# Reading a nanobody interface on an AMP-binding enzyme

The surface covered by the nanobody combined a short strand, exposed loops, an acidic stretch of helix and the C-terminal tail of the target, an AMP-binding enzyme from Burkholderiales (possibly a single domain of it).

Target sequence: SNIYPREVEEKVLAHPAIAEAVVLGVPDPVWGEVGVMVCVLRPGETLEEEALLAWLGSRMARYKLPRQVFFWDALPRSGYGKITKKLVREALRERGCLAPA

Starting nanobody: EVQLVESGGGLVQAGGSLRLSCAASGSISRFSYQRWYRQAPGKQRELVASIDRYGTTAYVDSVKGRFTISRDNAENTLYLQMNSLKPEDTAVYYCWDQVSGSNSEAYWGQGTQVTVSS

Residues are numbered sequentially along each chain, without an antibody numbering scheme. All structures and binding effects here, however plausible, were computed rather than measured. Each round was compared with the parent sequence, meaning the best design up to that point.

## Round 1: Y33F

Y33F removed a hydroxyl from a CDR1 tyrosine that lay against target R67 and Q68. According to the structural model, it greatly increased binding. F33 packed against target W31 and Q68, while binder R35 and Y37 reached target P100. A less polar ring probably suited the neighboring tryptophan. The mutation was carried forward.

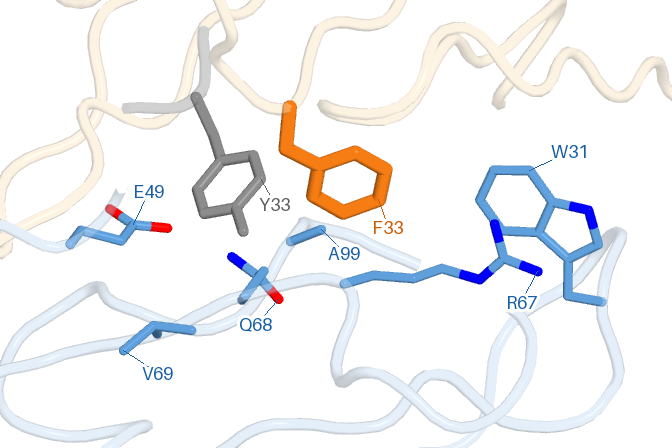
Y33F near target W31, R67 and Q68, with the old side chain gray, the new one orange and target residues blue. The close-ups each come from a single predicted structure, whose polar contacts are dashed; the text counts only contacts that most of the models share.

## Round 2: R35K+S100V

R35, in CDR1, formed a salt bridge with target D28 and a hydrogen bond to the P100 backbone; S100, in CDR3, hydrogen-bonded to target E49. Introduced together, R35K+S100V were a predicted setback. The pose shifted, K35 bonded to target Q68 instead, and V100 only grazed target E48. Either loss of polar pairing could have been responsible.

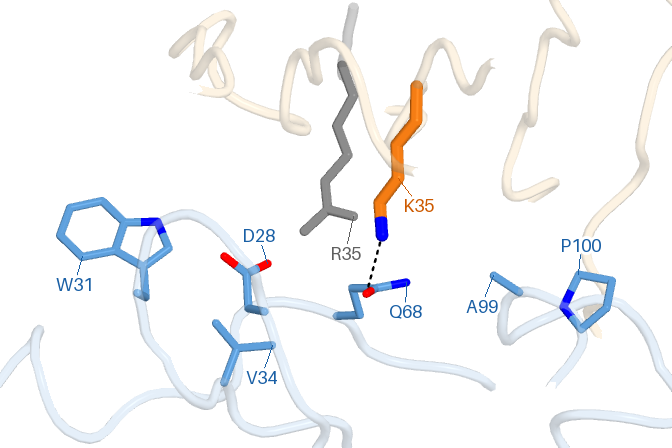
R35K with target D28, Q68 and P100.

## Round 3: R30S

R30S shortened a CDR1 arginine that had no stable target contact. When it entered the parent sequence, predicted binding weakened. Serine found no partner either, and binder R35 lost its bond to the target P100 backbone. Contacts at position 30 offered no explanation.

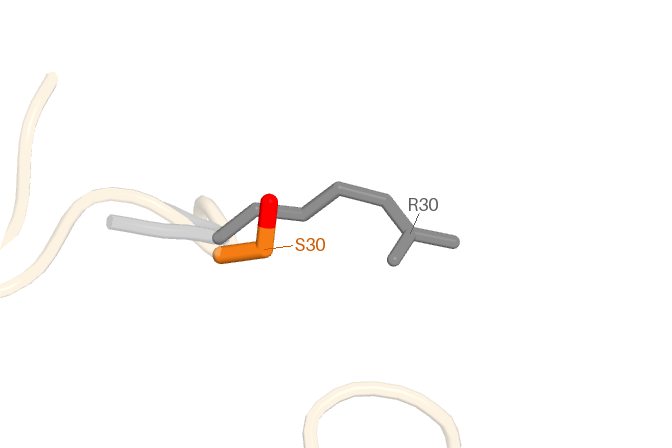
R30S, with no target residue near enough to draw.

## Round 4: A106Q

A106Q lengthened a CDR3 alanine that brushed target G96. In the model, binding decreased sharply. Q106 hydrogen-bonded to the target backbone at G96 and L98, but binder R35 lost its bond to target P100 and binder Q98 left target F70. In this parent, accommodating glutamine may have cost more than its bonds returned.

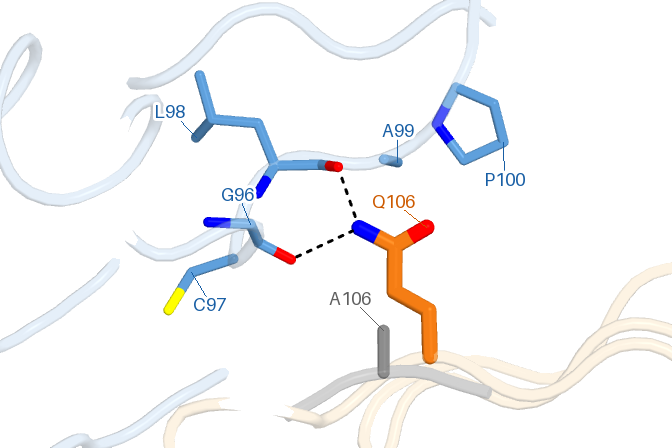
A106Q beside target G96, C97 and L98.

## Round 5: S102Y+N103D

In CDR3, S102 touched target F71 only lightly, and N103 had no consistent partner. S102Y+N103D was a predicted improvement. Y102 packed against target L41, L47 and F71 and hydrogen-bonded to that L47's backbone, while binder G101 paired backbones with target V69. D103 merely skimmed target F70. An aromatic ring covering a hydrophobic patch seems the likelier cause, although neither mutation was tested alone. Both were kept.

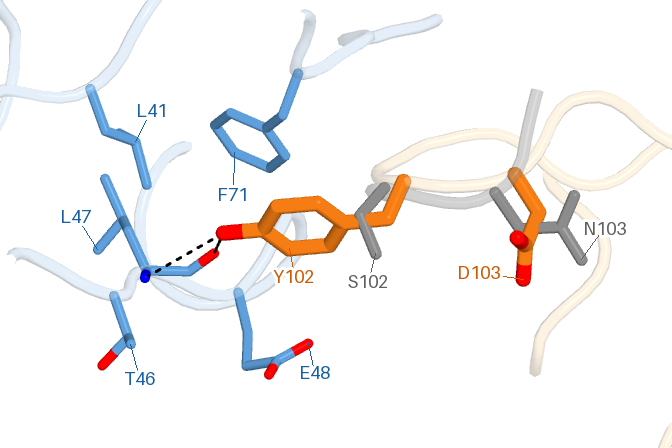
S102Y+N103D with target L41, L47 and F71.

## Round 6: T56D

T56D placed a negative charge in CDR2, where threonine had grazed target W31 and R67. With this mutation, computed binding was essentially unchanged. D56 packed on target W31 and formed a salt bridge with target R62. The cost of stripping water from the charges may have offset their attraction, and the parent stayed.

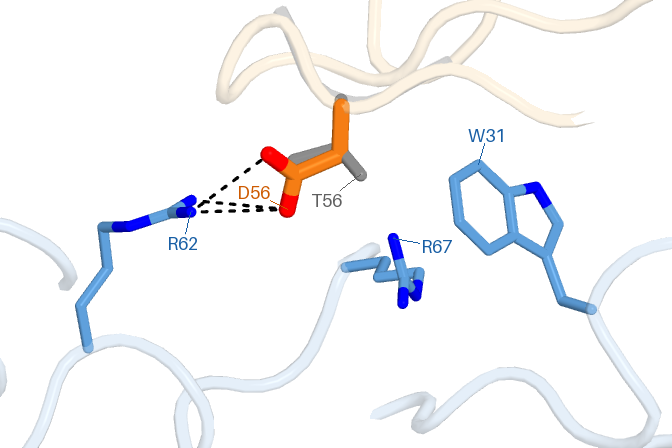
T56D near target W31, R62 and R67.

## Round 7: R35K+S100F

Binder R35 paired with target D28, while S100 bonded to target E49 and rested against Q68 and F70. According to the model, R35K+S100F greatly decreased binding. The variant could not be placed reliably, so its contacts were unknown. Phenylalanine may have crowded a serine-sized space, but the lysine could also have contributed.

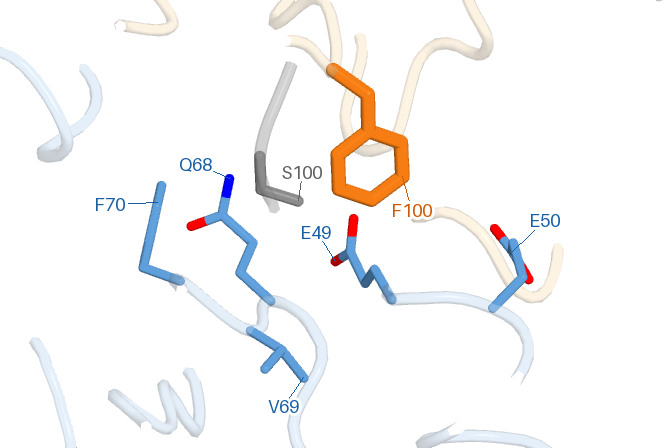
S100F, laid onto the parent's pose, with target E49, Q68 and F70.

## Round 8: S104P

S104, in CDR3, lay against target F70 and C97 and hydrogen-bonded to the R95 backbone. S104P was a neutral change for predicted binding. Proline preserved the packing without the hydrogen bond, suggesting that the bond was dispensable or its loss compensated. The parent was retained.

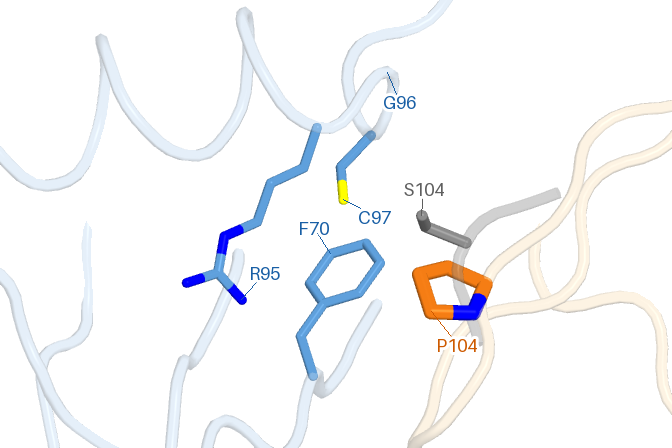
S104P with target F70, R95 and C97.

## Round 9: D52E+S100G

D52, in CDR2, formed a salt bridge with target R67, and binder S100 contacted target E49, Q68 and F70. When D52E+S100G was introduced, modelled binding weakened greatly. E52 kept the bridge and added packing on target W31, but G100 made only glancing contacts, and binder G101 lost its bond to target E49. Removing serine may have loosened CDR3, though D52E could share the blame.

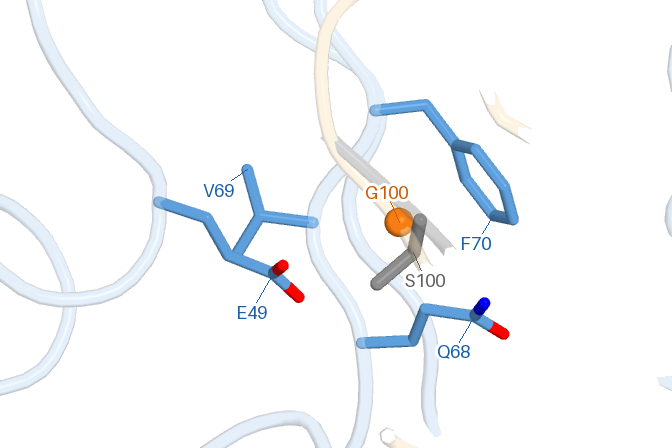
S100G beside target E49, Q68, V69 and F70.

## Round 10: R30S

R30S was tried in the parent carrying Y102 and D103, where R30 still had no stable partner. The model showed decreased binding. S30 just reached target E50, and binder Y54 lost a backbone hydrogen bond to target R62. Longer-range attraction between arginine and the acidic helix was possible, but the contacts left the cause unclear.

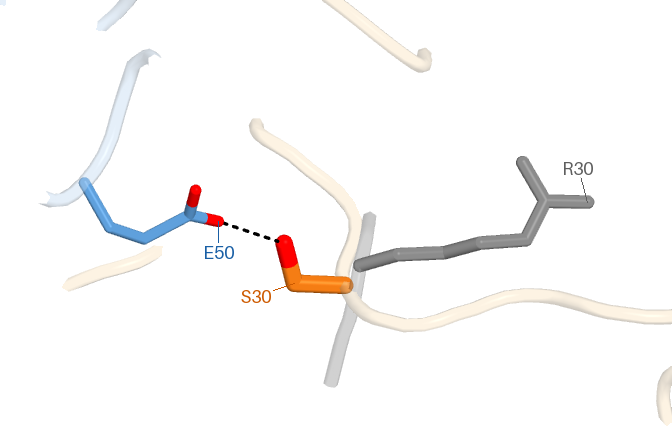
R30S near target E50.

## Round 11: A106Q

A106Q was also revisited, with A106 now making no lasting target contact. In this binder it was a predicted improvement. Q106 again bonded to the target backbone at G96 and L98, and binder R30 gained a salt bridge with target E50. The parent differed from that of round 4 only by S102Y+N103D, which perhaps positioned CDR3 to accept glutamine without strain. The mutation was carried forward.

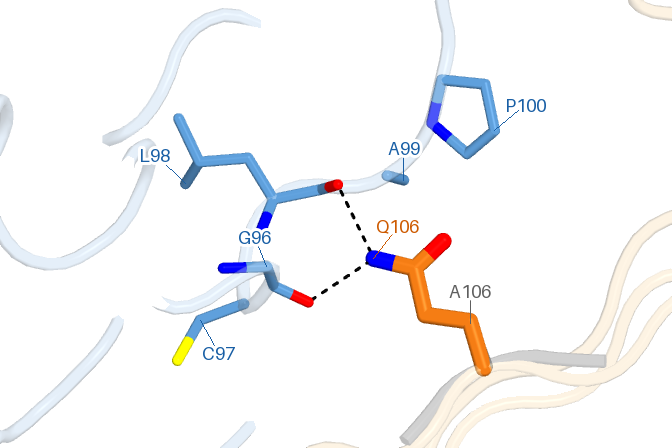
A106Q alongside target G96, C97 and L98.

## Round 12: Y59N+Q98E

Y59, in CDR2, brushed target V30; Q98, in CDR3, hydrogen-bonded to target Q68 and the C97 backbone. With Y59N+Q98E, predicted binding was much weaker. N59 remained peripheral, while E98 kept the Q68 bond but lost the backbone one. Glutamate ordinarily cannot donate a hydrogen bond as glutamine does, a plausible cause, though Y59N was not ruled out.

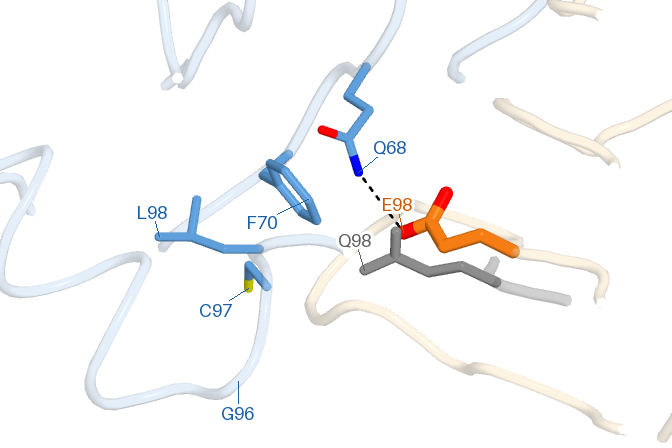
Q98E with target Q68, F70 and C97.

## Round 13: R30W+Y54L

Binder R30 paired with target E50. Y54, in CDR2, lay across target R62, L65 and R67 and bonded to the P66 backbone. In the structural model, R30W+Y54L strongly decreased binding. W30 found no stable partner, and L54 retained only R62. Leucine lacks tyrosine's broad face and hydroxyl, which probably mattered, although tryptophan's share was unknown.

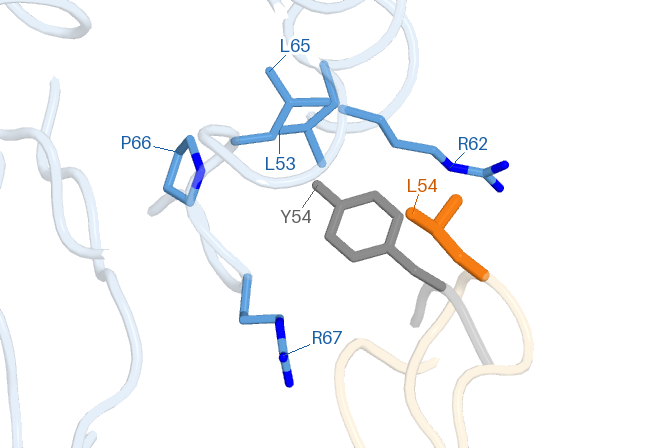
Y54L with target R62, L65, P66 and R67.

## Round 14: Y54L+S100A

Y54L+S100A changed the same tyrosine, on target R62, L65, P66 and R67, along with the serine contacting target E49, Q68 and F70. The pair was a large predicted setback. L54 hardly reached target R62, and A100 kept only F70. Each mutation removed a bonding hydroxyl, so either or both could account for the drop.

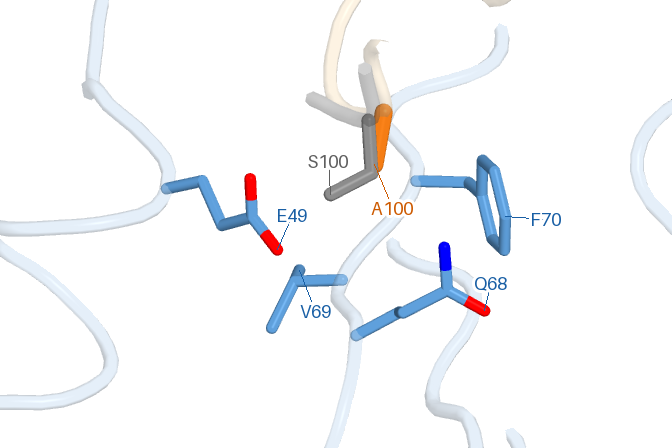
S100A near target E49, Q68 and F70.

## Round 15: Q106I

Q106I replaced the glutamine bonded to the target backbone at G96 and L98. Once it was introduced, computed binding weakened greatly. I106 packed on target F70 and C97, while binder R30, S32 and R35 lost polar contacts. In this parent, hydrophobic packing apparently could not replace an amide that satisfied exposed backbone groups.

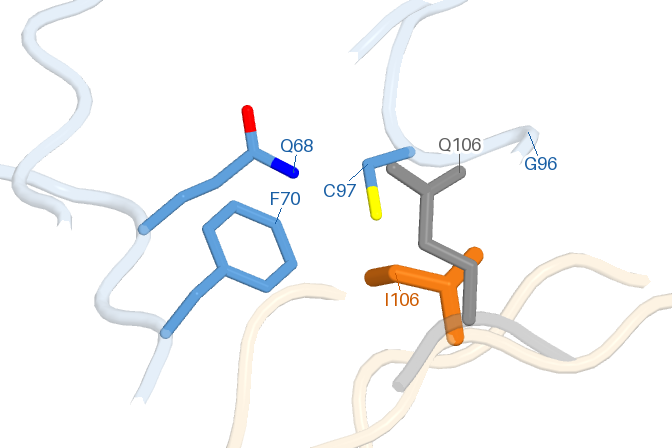
Q106I with target F70, G96 and C97, the old binder laid onto the new pose.

## Round 16: R53G+G101A

R53, in CDR2, formed salt bridges with target E49 and E50, packed on L53 and bonded to the R67 backbone. The backbone of binder G101 bonded to target E49, V69 and F71. According to the model, R53G+G101A greatly decreased binding. G53 lost all stable contact; A101 gained packing but kept only the F71 bond. Lost charge pairing and a methyl group disturbing the backbone fit were both plausible causes.

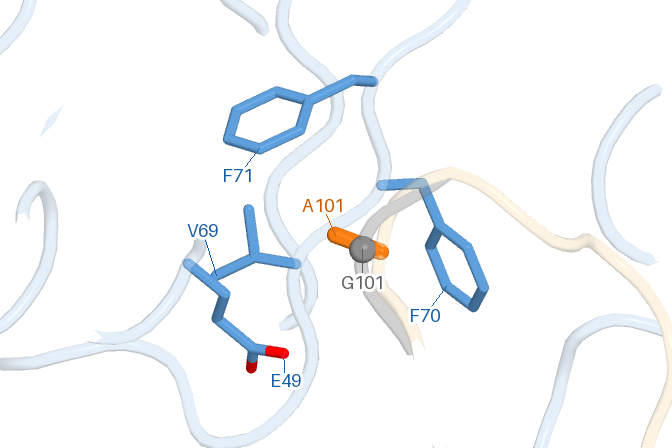
G101A against target E49, V69, F70 and F71.

## Round 17: S104P

S104P returned in the Q106 parent, where serine still touched target F70 and C97 and bonded to the R95 backbone. It was again predicted to be neutral. Proline kept the packing, reinforcing the inference that compact shape mattered more than the hydroxyl. It was not adopted.

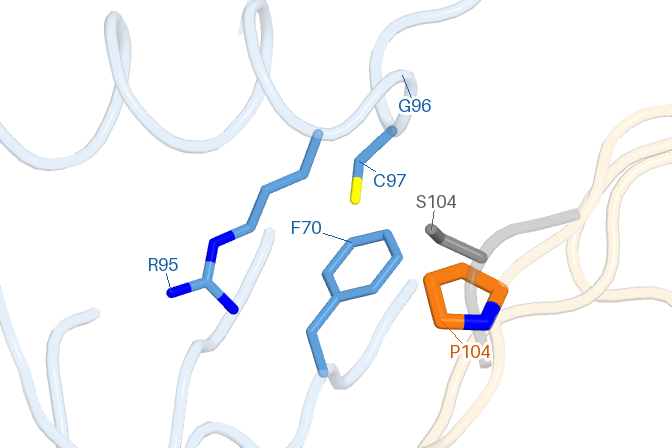
S104P beside target F70, R95 and C97.

## Round 18: F33A+R53G

Binder F33 sat among target W31, R67, Q68 and A99, while binder R53 engaged target E49, E50, L53 and R67. When F33A+R53G was introduced, predicted binding fell steeply. A33 only grazed target Q68, and G53 had no stable partner. The pair probably removed both central packing and charge complementarity, in unknown proportions.

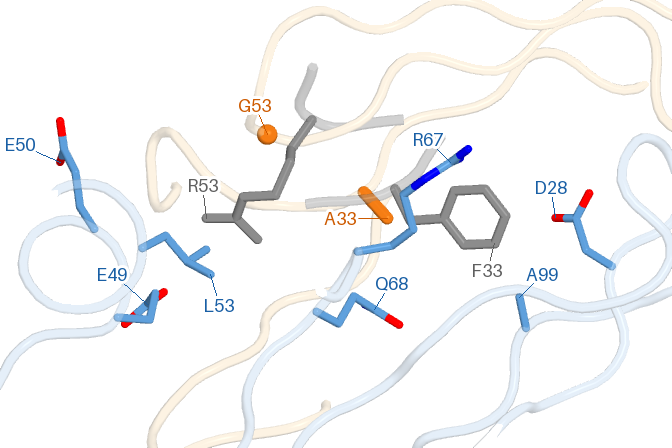
F33A+R53G with target E49, E50, R67, Q68 and A99.

## Round 19: R30S

R30S now removed an arginine that formed a salt bridge with target E50. In the model, binding was essentially unaffected. S30 made no stable contact, and binder R35 lost its bond to target P100. The contacts did not explain why this mutation was tolerated here yet unfavorable when arginine lacked a partner. The parent stayed.

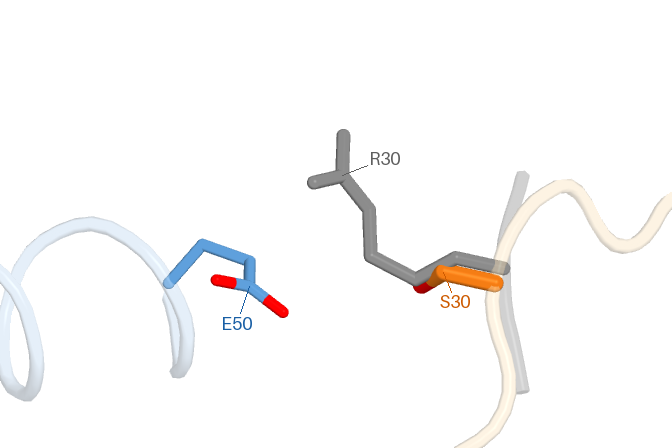
R30S with target E50.

## What the target wants from a binder

The best design carried Y33F+S102Y+N103D+A106Q and was predicted to bind far better than the starting nanobody.

Final sequence: EVQLVESGGGLVQAGGSLRLSCAASGSISRFSFQRWYRQAPGKQRELVASIDRYGTTAYVDSVKGRFTISRDNAENTLYLQMNSLKPEDTAVYYCWDQVSGYDSEQYWGQGTQVTVSS

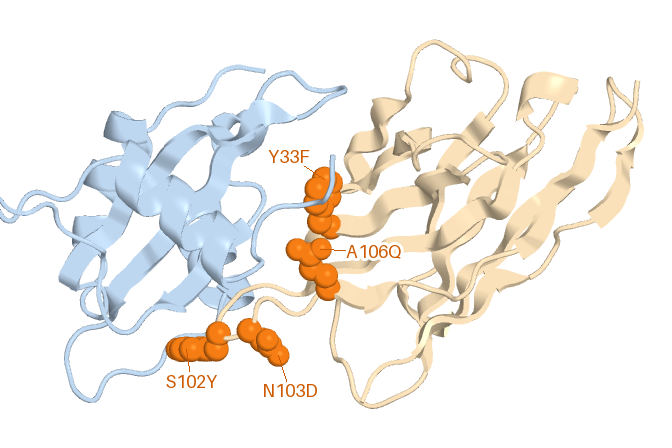
The final complex, target pale blue and binder pale orange, with side chains that differ from the start as orange spheres.

The predictions favored phenylalanine at binder position 33, between target W31 and Q68, and Y102, introduced with D103, over target L41, L47 and F71. With that pair present, they favored glutamine at 106 against the backbone of the target's tail; without it, alanine fared much better.

They also favored keeping binder R35 opposite target D28, R53 opposite the acidic helix, aromatic Y54 across target R62 and R67, and the amide of Q98 near target C97. Small, polar S100 and backbone-bonding G101 suited the target strand. Evidence for these positions came from paired mutations, so their individual importance remained uncertain.

Binder positions 56 and 104 tolerated aspartate and proline, respectively, and the value of R30 depended on the parent. The predictions argued against stripping side chains from 33 and 53, putting hydrophobic bulk at 100 or 106, and assuming that an added salt bridge or hydrogen bond would by itself improve a design.